Engineer: The target is bacterial aspartate 1-decarboxylase, with this sequence: MLFQILKSKIHRALVTDANVDYEGSVTLDLDLMEAAGLMTHEMVHIWDVTTGDRLYTYVMLPAPRGSGTVCINGSAAHRIKKGHIVILTSFVNLTLEEYKTHKAKKVLVDKNNKIVKVKEE

The starting nanobody, numbered sequentially along its chain, is: QVQLVESGGGLVQAGGSLRLSCAASGRTSSILIIAWFRQAPGKEREFVAAVDWLGILWYADSVKGRFTISRDNAKNTVFLQMNSLKPEDTAVYYCAAQVPLGGYIGPNVKDYWGQGTQVTVSS

Computed backbone of the complex, before any changes:
């Protein structure tokens, strides 16, 4: 039996741009991807703290390291706008045995999406 | 392997312009992103601008409207046009390439760095 367990989250990131006309996805600073263990094309959930909206999409090819980029592309940009605060989460399917040693990564960022701390819990 | 060589730095008066060049050689077809960073004395290196393999452009807020990144037709040379220069733009400017390791991108990307070129803006 597999349980869907939190793998990582990026907590309260600032949306730096939102483009309705681009291919549906989210583009992230490579530093954020590495800290959260996110791969290109991996499914990610986006929880909009500003509006209460929730959706899921996939991670696009990285933005430049240190850019602070969190860019919402495609139809999600009708809901999630530049200047919104979001939580990005990812999940992994684990057996109960794997769960016993699993620690989720929680990435805390400042107002410029610079990583302040990475917790494993 | 990727090698990067910066050129075009120098001394310029505030309000002036400079054009930096980044020439890439080696396995350049593997480059995902070519970016400019800068580092002033006593400060952390900071992102300035980038272009990716699809031609998408990225700018730090501090340089938007003043700096323009571009790439030549062969995609082996990236330029940074710096206009309306300010004393706070004084730094060593570095070119960097983000290159995927193995068969997938992120978290496995390696950066290659040039040696840097000095830009000094006098008041």
């Amino acid at each position: 039996m597999l349980f869907q367990i939190l793998k990582s989250k990026i907590h309260r990131a600032l949306v730096t741009d939102a483009n309705v006309d681009y291919e549906g996805s989210v583009t992230l600073d490579l530093d954020l991807m590495e800290a959260a263990g996110l791969m290109t094309h991996e499914m990610v959930h986006i929880w909009d703290v500003t509006t209460g909206d929730r959706l899921y999409t996939y991670v696009m090819l990285p933005a430049p390291r240190g850019s602070g980029t969190v860019c919402i592309n495609g139809s999600a940009a009708h809901r999630i706008k530049k200047g919104h605060i979001v939580i990005l989460t990812s999940f992994v399917n684990l057996t109960l045995e794997e769960y016993k040693t699993h620690k989720a990564k929680k990435v805390l960022v400042d107002k410029n999406n610079k990583i302040v701390k990475v917790k494993e819990e | 392997q990727v090698q990067l060589v910066e050129s075009g730095g120098g001394l310029v008066q505030a309000g002036g312009s400079l054009r930096l060049s980044c020439a890439a050689s080696g396995r350049t077809s593997s480059i995902l992103i070519i970016a400019w960073f800068r580092q002033a004395p006593g400060k952390e290196r900071e992102f300035v601008a980038a272009v990716d393999w699809l031609g998408i452009l990225w700018y730090a807020d501090s340089v938007k409207g003043r700096f323009t990144i571009s790439r030549d037709n062969a995609k082996n040379t990236v330029f940074l046009q710096m206009n309306s220069l300010k004393p706070e733009d004084t730094a060593v400017y570095y070119c960097a390439a983000q290159v995927p390791l193995g068969g997938y991108i992120g978290p496995n990307v390696k950066d290659y760095w040039g040696q840097g070129t000095q830009v000094t803006v006098s008041s």

Analyst: All structures and outcomes here are computed predictions, not laboratory measurements.

Engineer: In the nanobody's CDR1, Ile33 rests against target Pro64. What does mutating isoleucine 33 to methionine do?

Analyst: The design ranks about the same, so the starting sequence remains the current lead. Methionine keeps the Pro64 contact, probably as a comparable hydrophobic partner, though binder Gln98 loses its hydrogen bond to the target's Arg65 backbone.

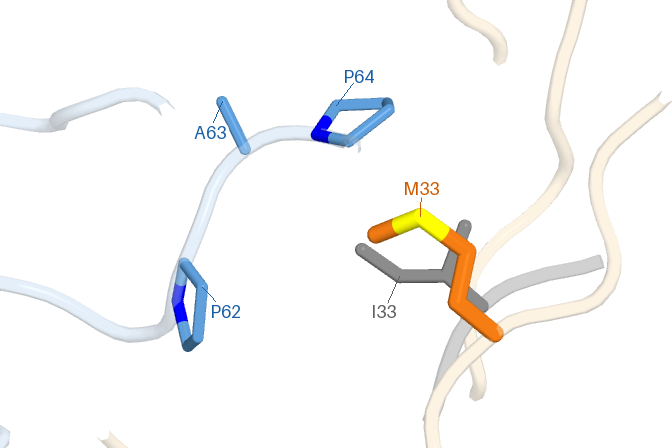
Isoleucine 33 to methionine near target Pro62 to Pro64, with the old side chain gray, the new one orange and target residues blue. Here and below, any dashes link polar atoms that lie close in one sampled model; the description keeps to bonds found in a majority of the models.

Engineer: What about isoleucine 33 to tyrosine with isoleucine 105 to tyrosine? Ile105, in CDR3, lies against target Leu61 and Pro62.

Analyst: That ranks lower, and its placement on the target is uncertain. Two large rings may crowd the interface, but neither can be blamed individually.

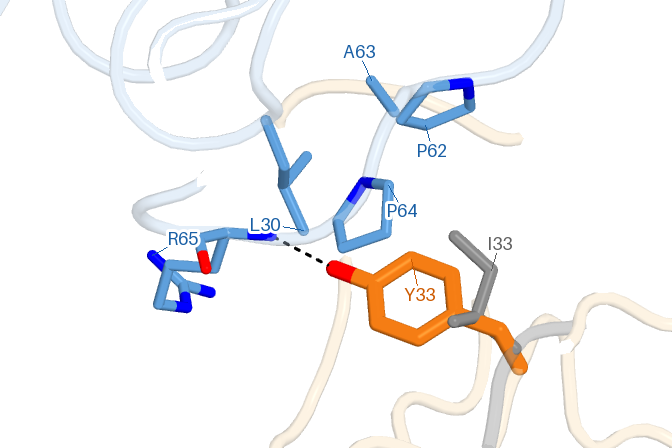
Isoleucine 33 to tyrosine, with target Leu30 and Pro62 to Arg65.

Engineer: CDR3's Tyr104 has no consistent target contact. How does tyrosine 104 to arginine fare?

Analyst: The ranking hardly moves. Arginine only grazes target Met39, which offers its charge no partner.

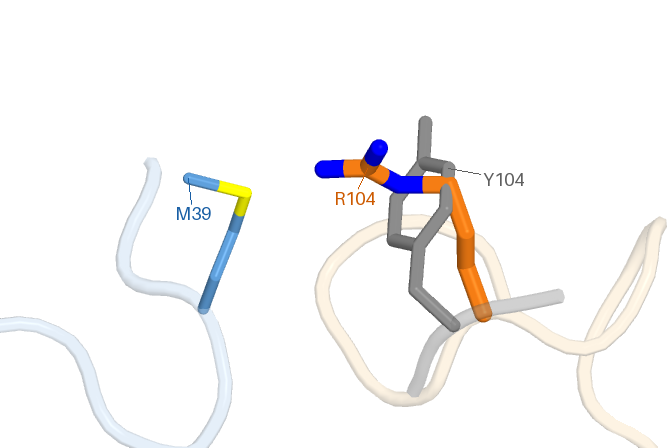
Tyrosine 104 to arginine beside target Met39.

Engineer: Trp53 in CDR2 leans on target Leu61. And tryptophan 53 to aspartate?

Analyst: The modelled interface improves, making this the current lead. Aspartate has no persistent target contact, so the contacts don't explain the gain.

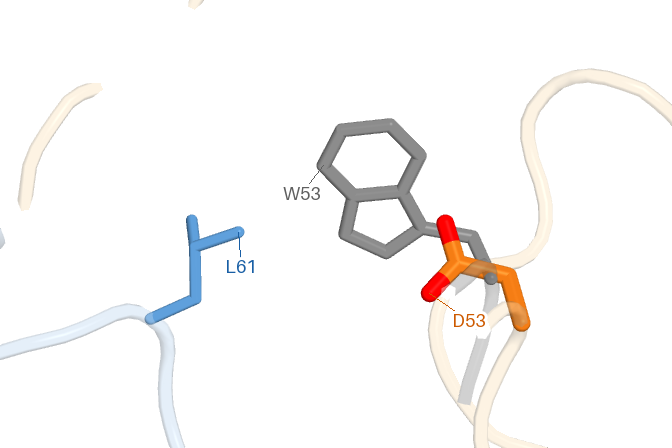
Tryptophan 53 to aspartate near target Leu61.

Engineer: With Asp53 in place, CDR3's Pro107 sits against target Met39. What follows from proline 107 to alanine?

Analyst: It ranks level with the current lead, so proline stays. Alanine brushes target Leu30, Met33, Leu38 and Met39, suggesting the ring is dispensable here.

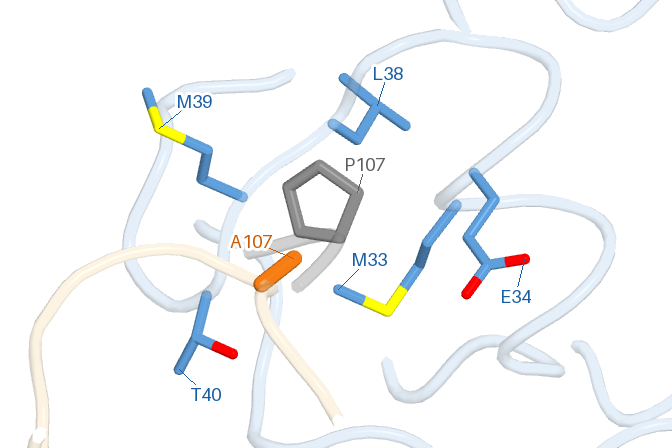
Proline 107 to alanine, with target Met33, Glu34 and Leu38 to Thr40.

Engineer: Gln98 in CDR3 contacts target Leu30 and Pro64 and hydrogen-bonds to the Arg65 backbone. How about glutamine 98 to valine?

Analyst: The modelled interaction gets much stronger, and this becomes the current lead. Valine retains only the Leu30 contact, while binder Val109 loses its own contact there. A compact hydrocarbon may suit that leucine better than an amide, which is costly to strip of water.

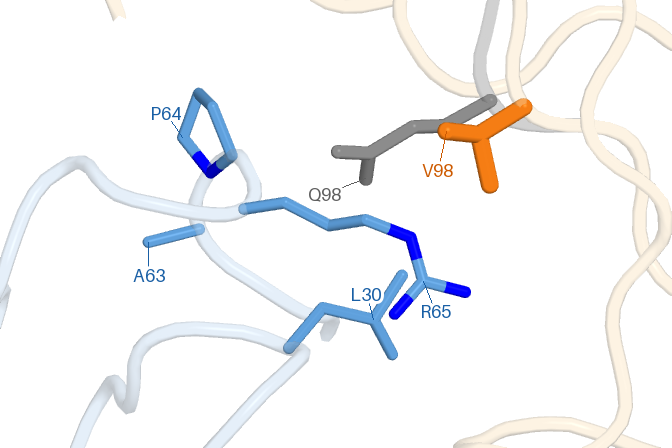
Glutamine 98 to valine, with target Leu30 and Ala63 to Arg65.

Engineer: Ile33 still meets target Pro64, and Ile105 now shares a backbone-to-backbone hydrogen bond with target Thr40. Suppose we combine isoleucine 33 to tyrosine and isoleucine 105 to methionine?

Analyst: The ranking is essentially unchanged, and neither is kept. Tyr33 touches Pro64 and hydrogen-bonds to the target's Arg65 backbone. Binder Trp58 gains a hydrogen bond to target Thr69, and Val109 regains Leu30. Met105, however, loses the Thr40 bond and merely skims target Met39, so gains and losses may cancel.

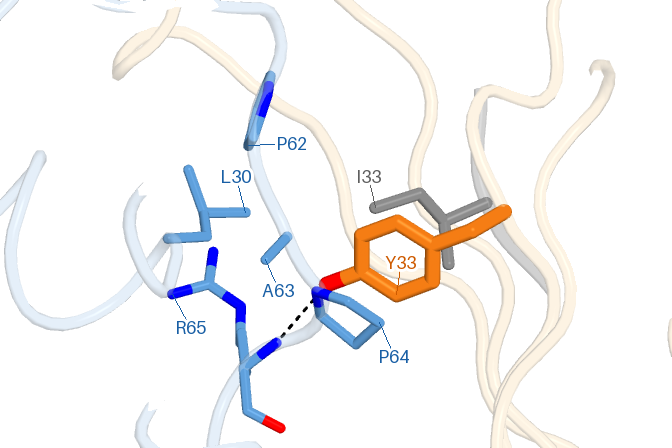
Isoleucine 33 to tyrosine, with target Leu30 and Pro62 to Arg65.

Engineer: CDR3's Asp111 forms a salt bridge with target Arg65. What happens with aspartate 111 to glutamine?

Analyst: It ranks far lower, with no reliable binding arrangement. Neutral glutamine cannot balance arginine's positive charge, so that pairing likely anchors the complex.

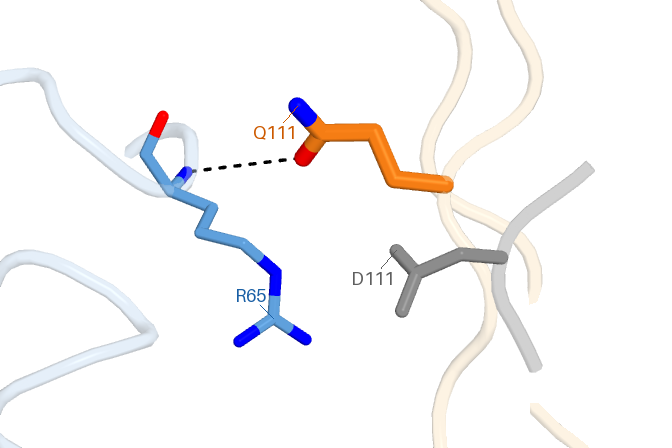
Aspartate 111 to glutamine beside target Arg65.

Engineer: Leu32 in CDR1 touches target Pro62. And leucine 32 to phenylalanine?

Analyst: The modelled interface deteriorates. The ring reaches target Leu61 as well as Pro62, but the extra contact does not pay off, perhaps because its rigid bulk fits less comfortably.

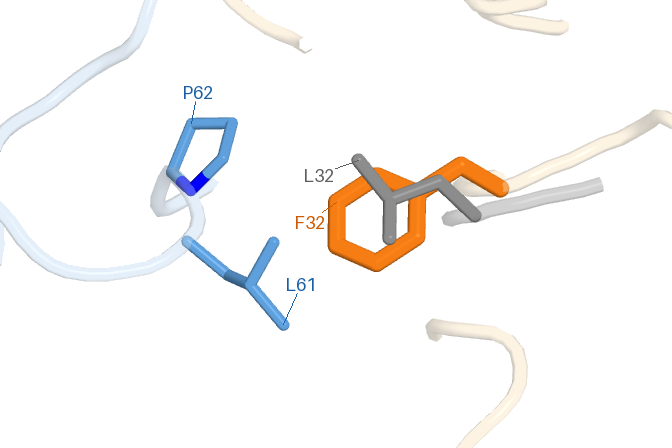
Leucine 32 to phenylalanine beside target Leu61 and Pro62.

Engineer: CDR2's Ala50 nestles against target Pro64. What does alanine 50 to glutamate give?

Analyst: It is predicted to destabilize the complex severely, leaving the docking uncertain. Glutamate probably forces both bulk and charge against a nonpolar ring.

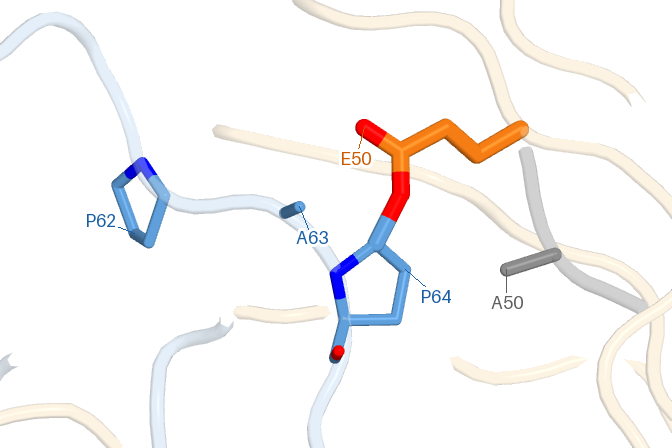
Alanine 50 to glutamate near target Pro62 to Pro64.

Engineer: Val98 rests on target Leu30. How does valine 98 to glycine compare?

Analyst: The design ranks much lower and has no dependable placement. Glycine removes the side chain covering Leu30 and may also loosen the base of CDR3.

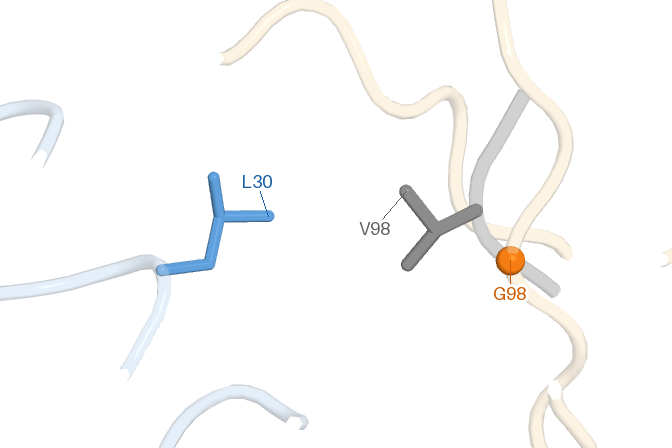
Valine 98 to glycine beside target Leu30.

Engineer: Consider isoleucine 33 to valine with glycine 106 to glutamine. Ile33 contacts target Pro64, while CDR3's Gly106 lightly touches target Leu30, Met33 and Met39.

Analyst: The modelled interaction gets far weaker, and no trustworthy arrangement emerges. Glutamine might be too large, or valine too short; the pair doesn't separate these possibilities.

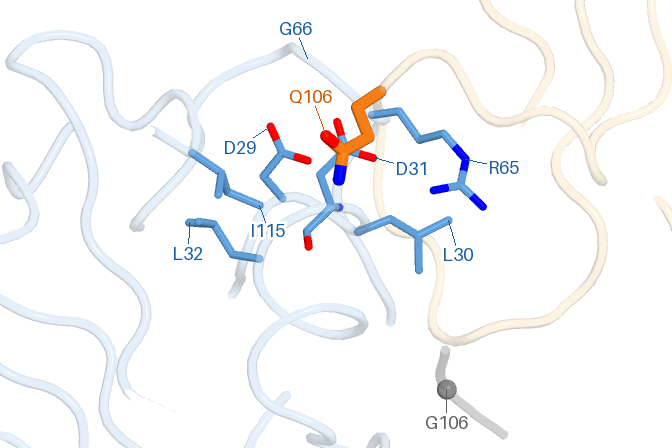
Glycine 106 to glutamine, overlaid on the earlier design's pose, with target Asp29 to Leu32, Arg65, Gly66 and Ile115.

Engineer: Ile105 has that backbone bond to target Thr40. What about isoleucine 105 to valine alone?

Analyst: It ranks much like the current lead, which stays. Valine only brushes target Met39, and binder Pro107 loses its contact there. Apparently the Thr40 bond can go at little cost.

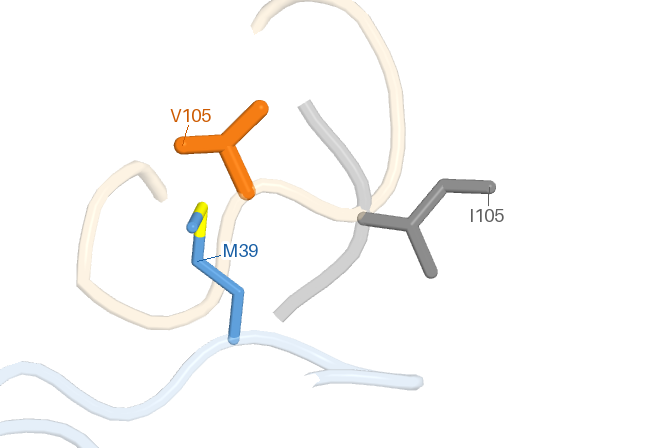
Isoleucine 105 to valine near target Met39, with the old binder overlaid on the new pose.

Engineer: Tyr104 still lacks a steady contact, and Gly106 skims target Leu30, Met33 and Met39. What comes of tyrosine 104 to proline plus glycine 106 to alanine?

Analyst: Together they are predicted to stabilize the complex, and both enter the current lead. Pro104 settles against target Met39, and Ala106 against Glu34 in a target helix. Both restrict backbone motion and may hold CDR3 in a fitting shape, though their separate contributions are unknown.

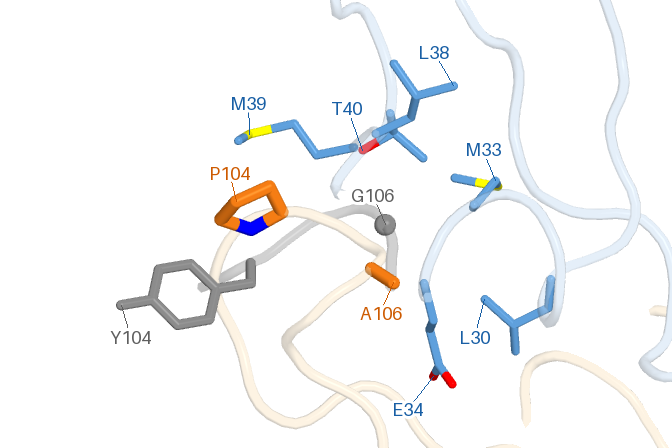
Glycine 106 to alanine and tyrosine 104 to proline, with target Leu30, Met33, Glu34 and Leu38 to Thr40.

Engineer: Binder Leu32 meets target Pro62, and Ile33 now spans Pro62 and Pro64. How do leucine 32 to valine and isoleucine 33 to lysine fare together?

Analyst: The modelled interface deteriorates sharply, with no credible docking. Shortening one side chain and charging the other could each disrupt the nonpolar cover over those prolines.

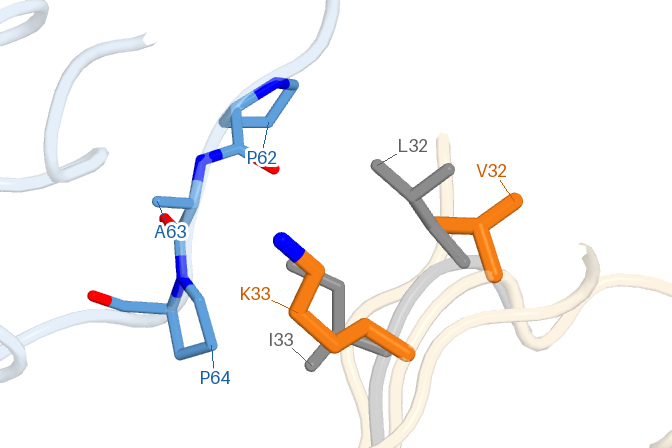
Isoleucine 33 to lysine and leucine 32 to valine, overlaid on the earlier design's pose, with target Pro62 to Pro64.

Engineer: And isoleucine 33 to valine by itself, starting from those same two proline contacts?

Analyst: That ranks lower. Valine keeps target Pro64 but loses Pro62, probably because it is one carbon short.

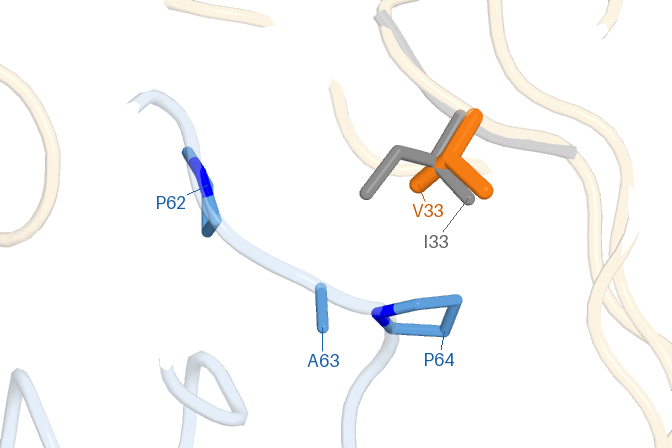
Isoleucine 33 to valine near target Pro62 to Pro64.

Engineer: In CDR3, Ala106 contacts target Glu34, while Val109 grazes target Leu30, Glu34 and Arg65. What about alanine 106 to isoleucine with valine 109 to alanine?

Analyst: The modelled interaction weakens greatly, and the binder's placement becomes uncertain. Both designs with a large residue at 106 fall steeply, hinting at limited room, but each carries a second mutation.

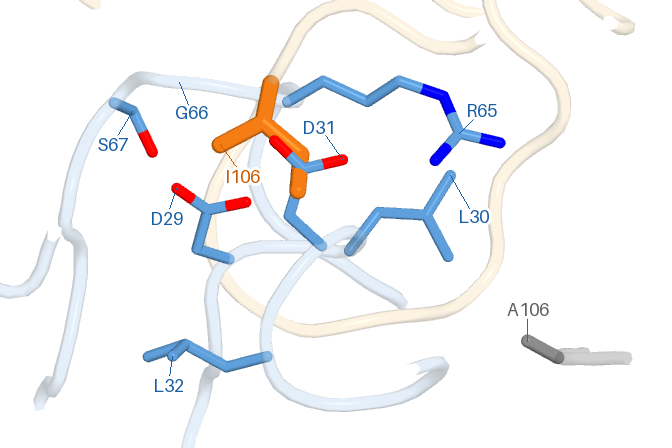
Alanine 106 to isoleucine, overlaid on the earlier design's pose, with target Asp29 to Leu32 and Arg65 to Ser67.

Engineer: Which design is best overall?

Analyst: The one combining tryptophan 53 to aspartate, glutamine 98 to valine, tyrosine 104 to proline and glycine 106 to alanine. It ranks far higher than the start, with a confidently predicted interface: QVQLVESGGGLVQAGGSLRLSCAASGRTSSILIIAWFRQAPGKEREFVAAVDDLGILWYADSVKGRFTISRDNAKNTVFLQMNSLKPEDTAVYYCAAVVPLGGPIAPNVKDYWGQGTQVTVSS

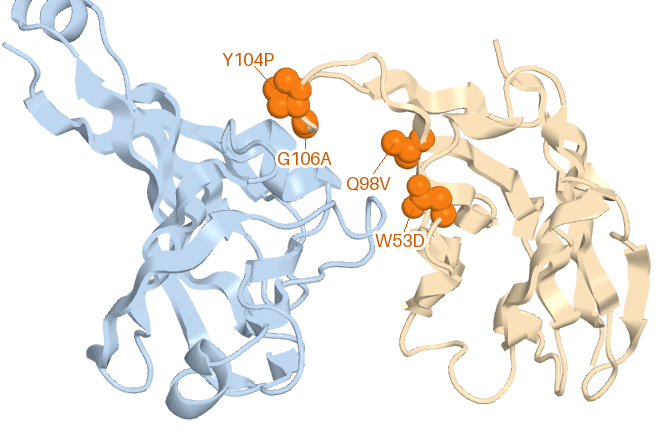
The whole final complex, with the target pale blue, the binder pale orange and side chains that differ from the start as orange spheres.

Engineer: What does this target want from a binder?

Analyst: The predictions favor close, nonpolar cover over the target's loop around Pro62 and Pro64, supplied by binder Leu32, Ile33, Ala50, Phe47 and Trp58. Target Arg65 calls for a negative partner, Asp111, with framework Phe37 alongside. Target Leu30 suits a compact hydrophobic residue, Val98.

In CDR3, they favor Pro104 and Ala106 as a pair against target Met39 and Glu34. Ile105 hydrogen-bonds to target Thr40, though valine performed similarly on an earlier lead. Position 53 does better with aspartate than tryptophan, despite losing its contact.

They disfavor neutralizing 111, glycine at 98, glutamate at 50, phenylalanine at 32 and valine at 33. Lysine at 33 and bulk at 106 are also suspect, though seen only in paired mutations. Extra contacts alone do not ensure a higher rank.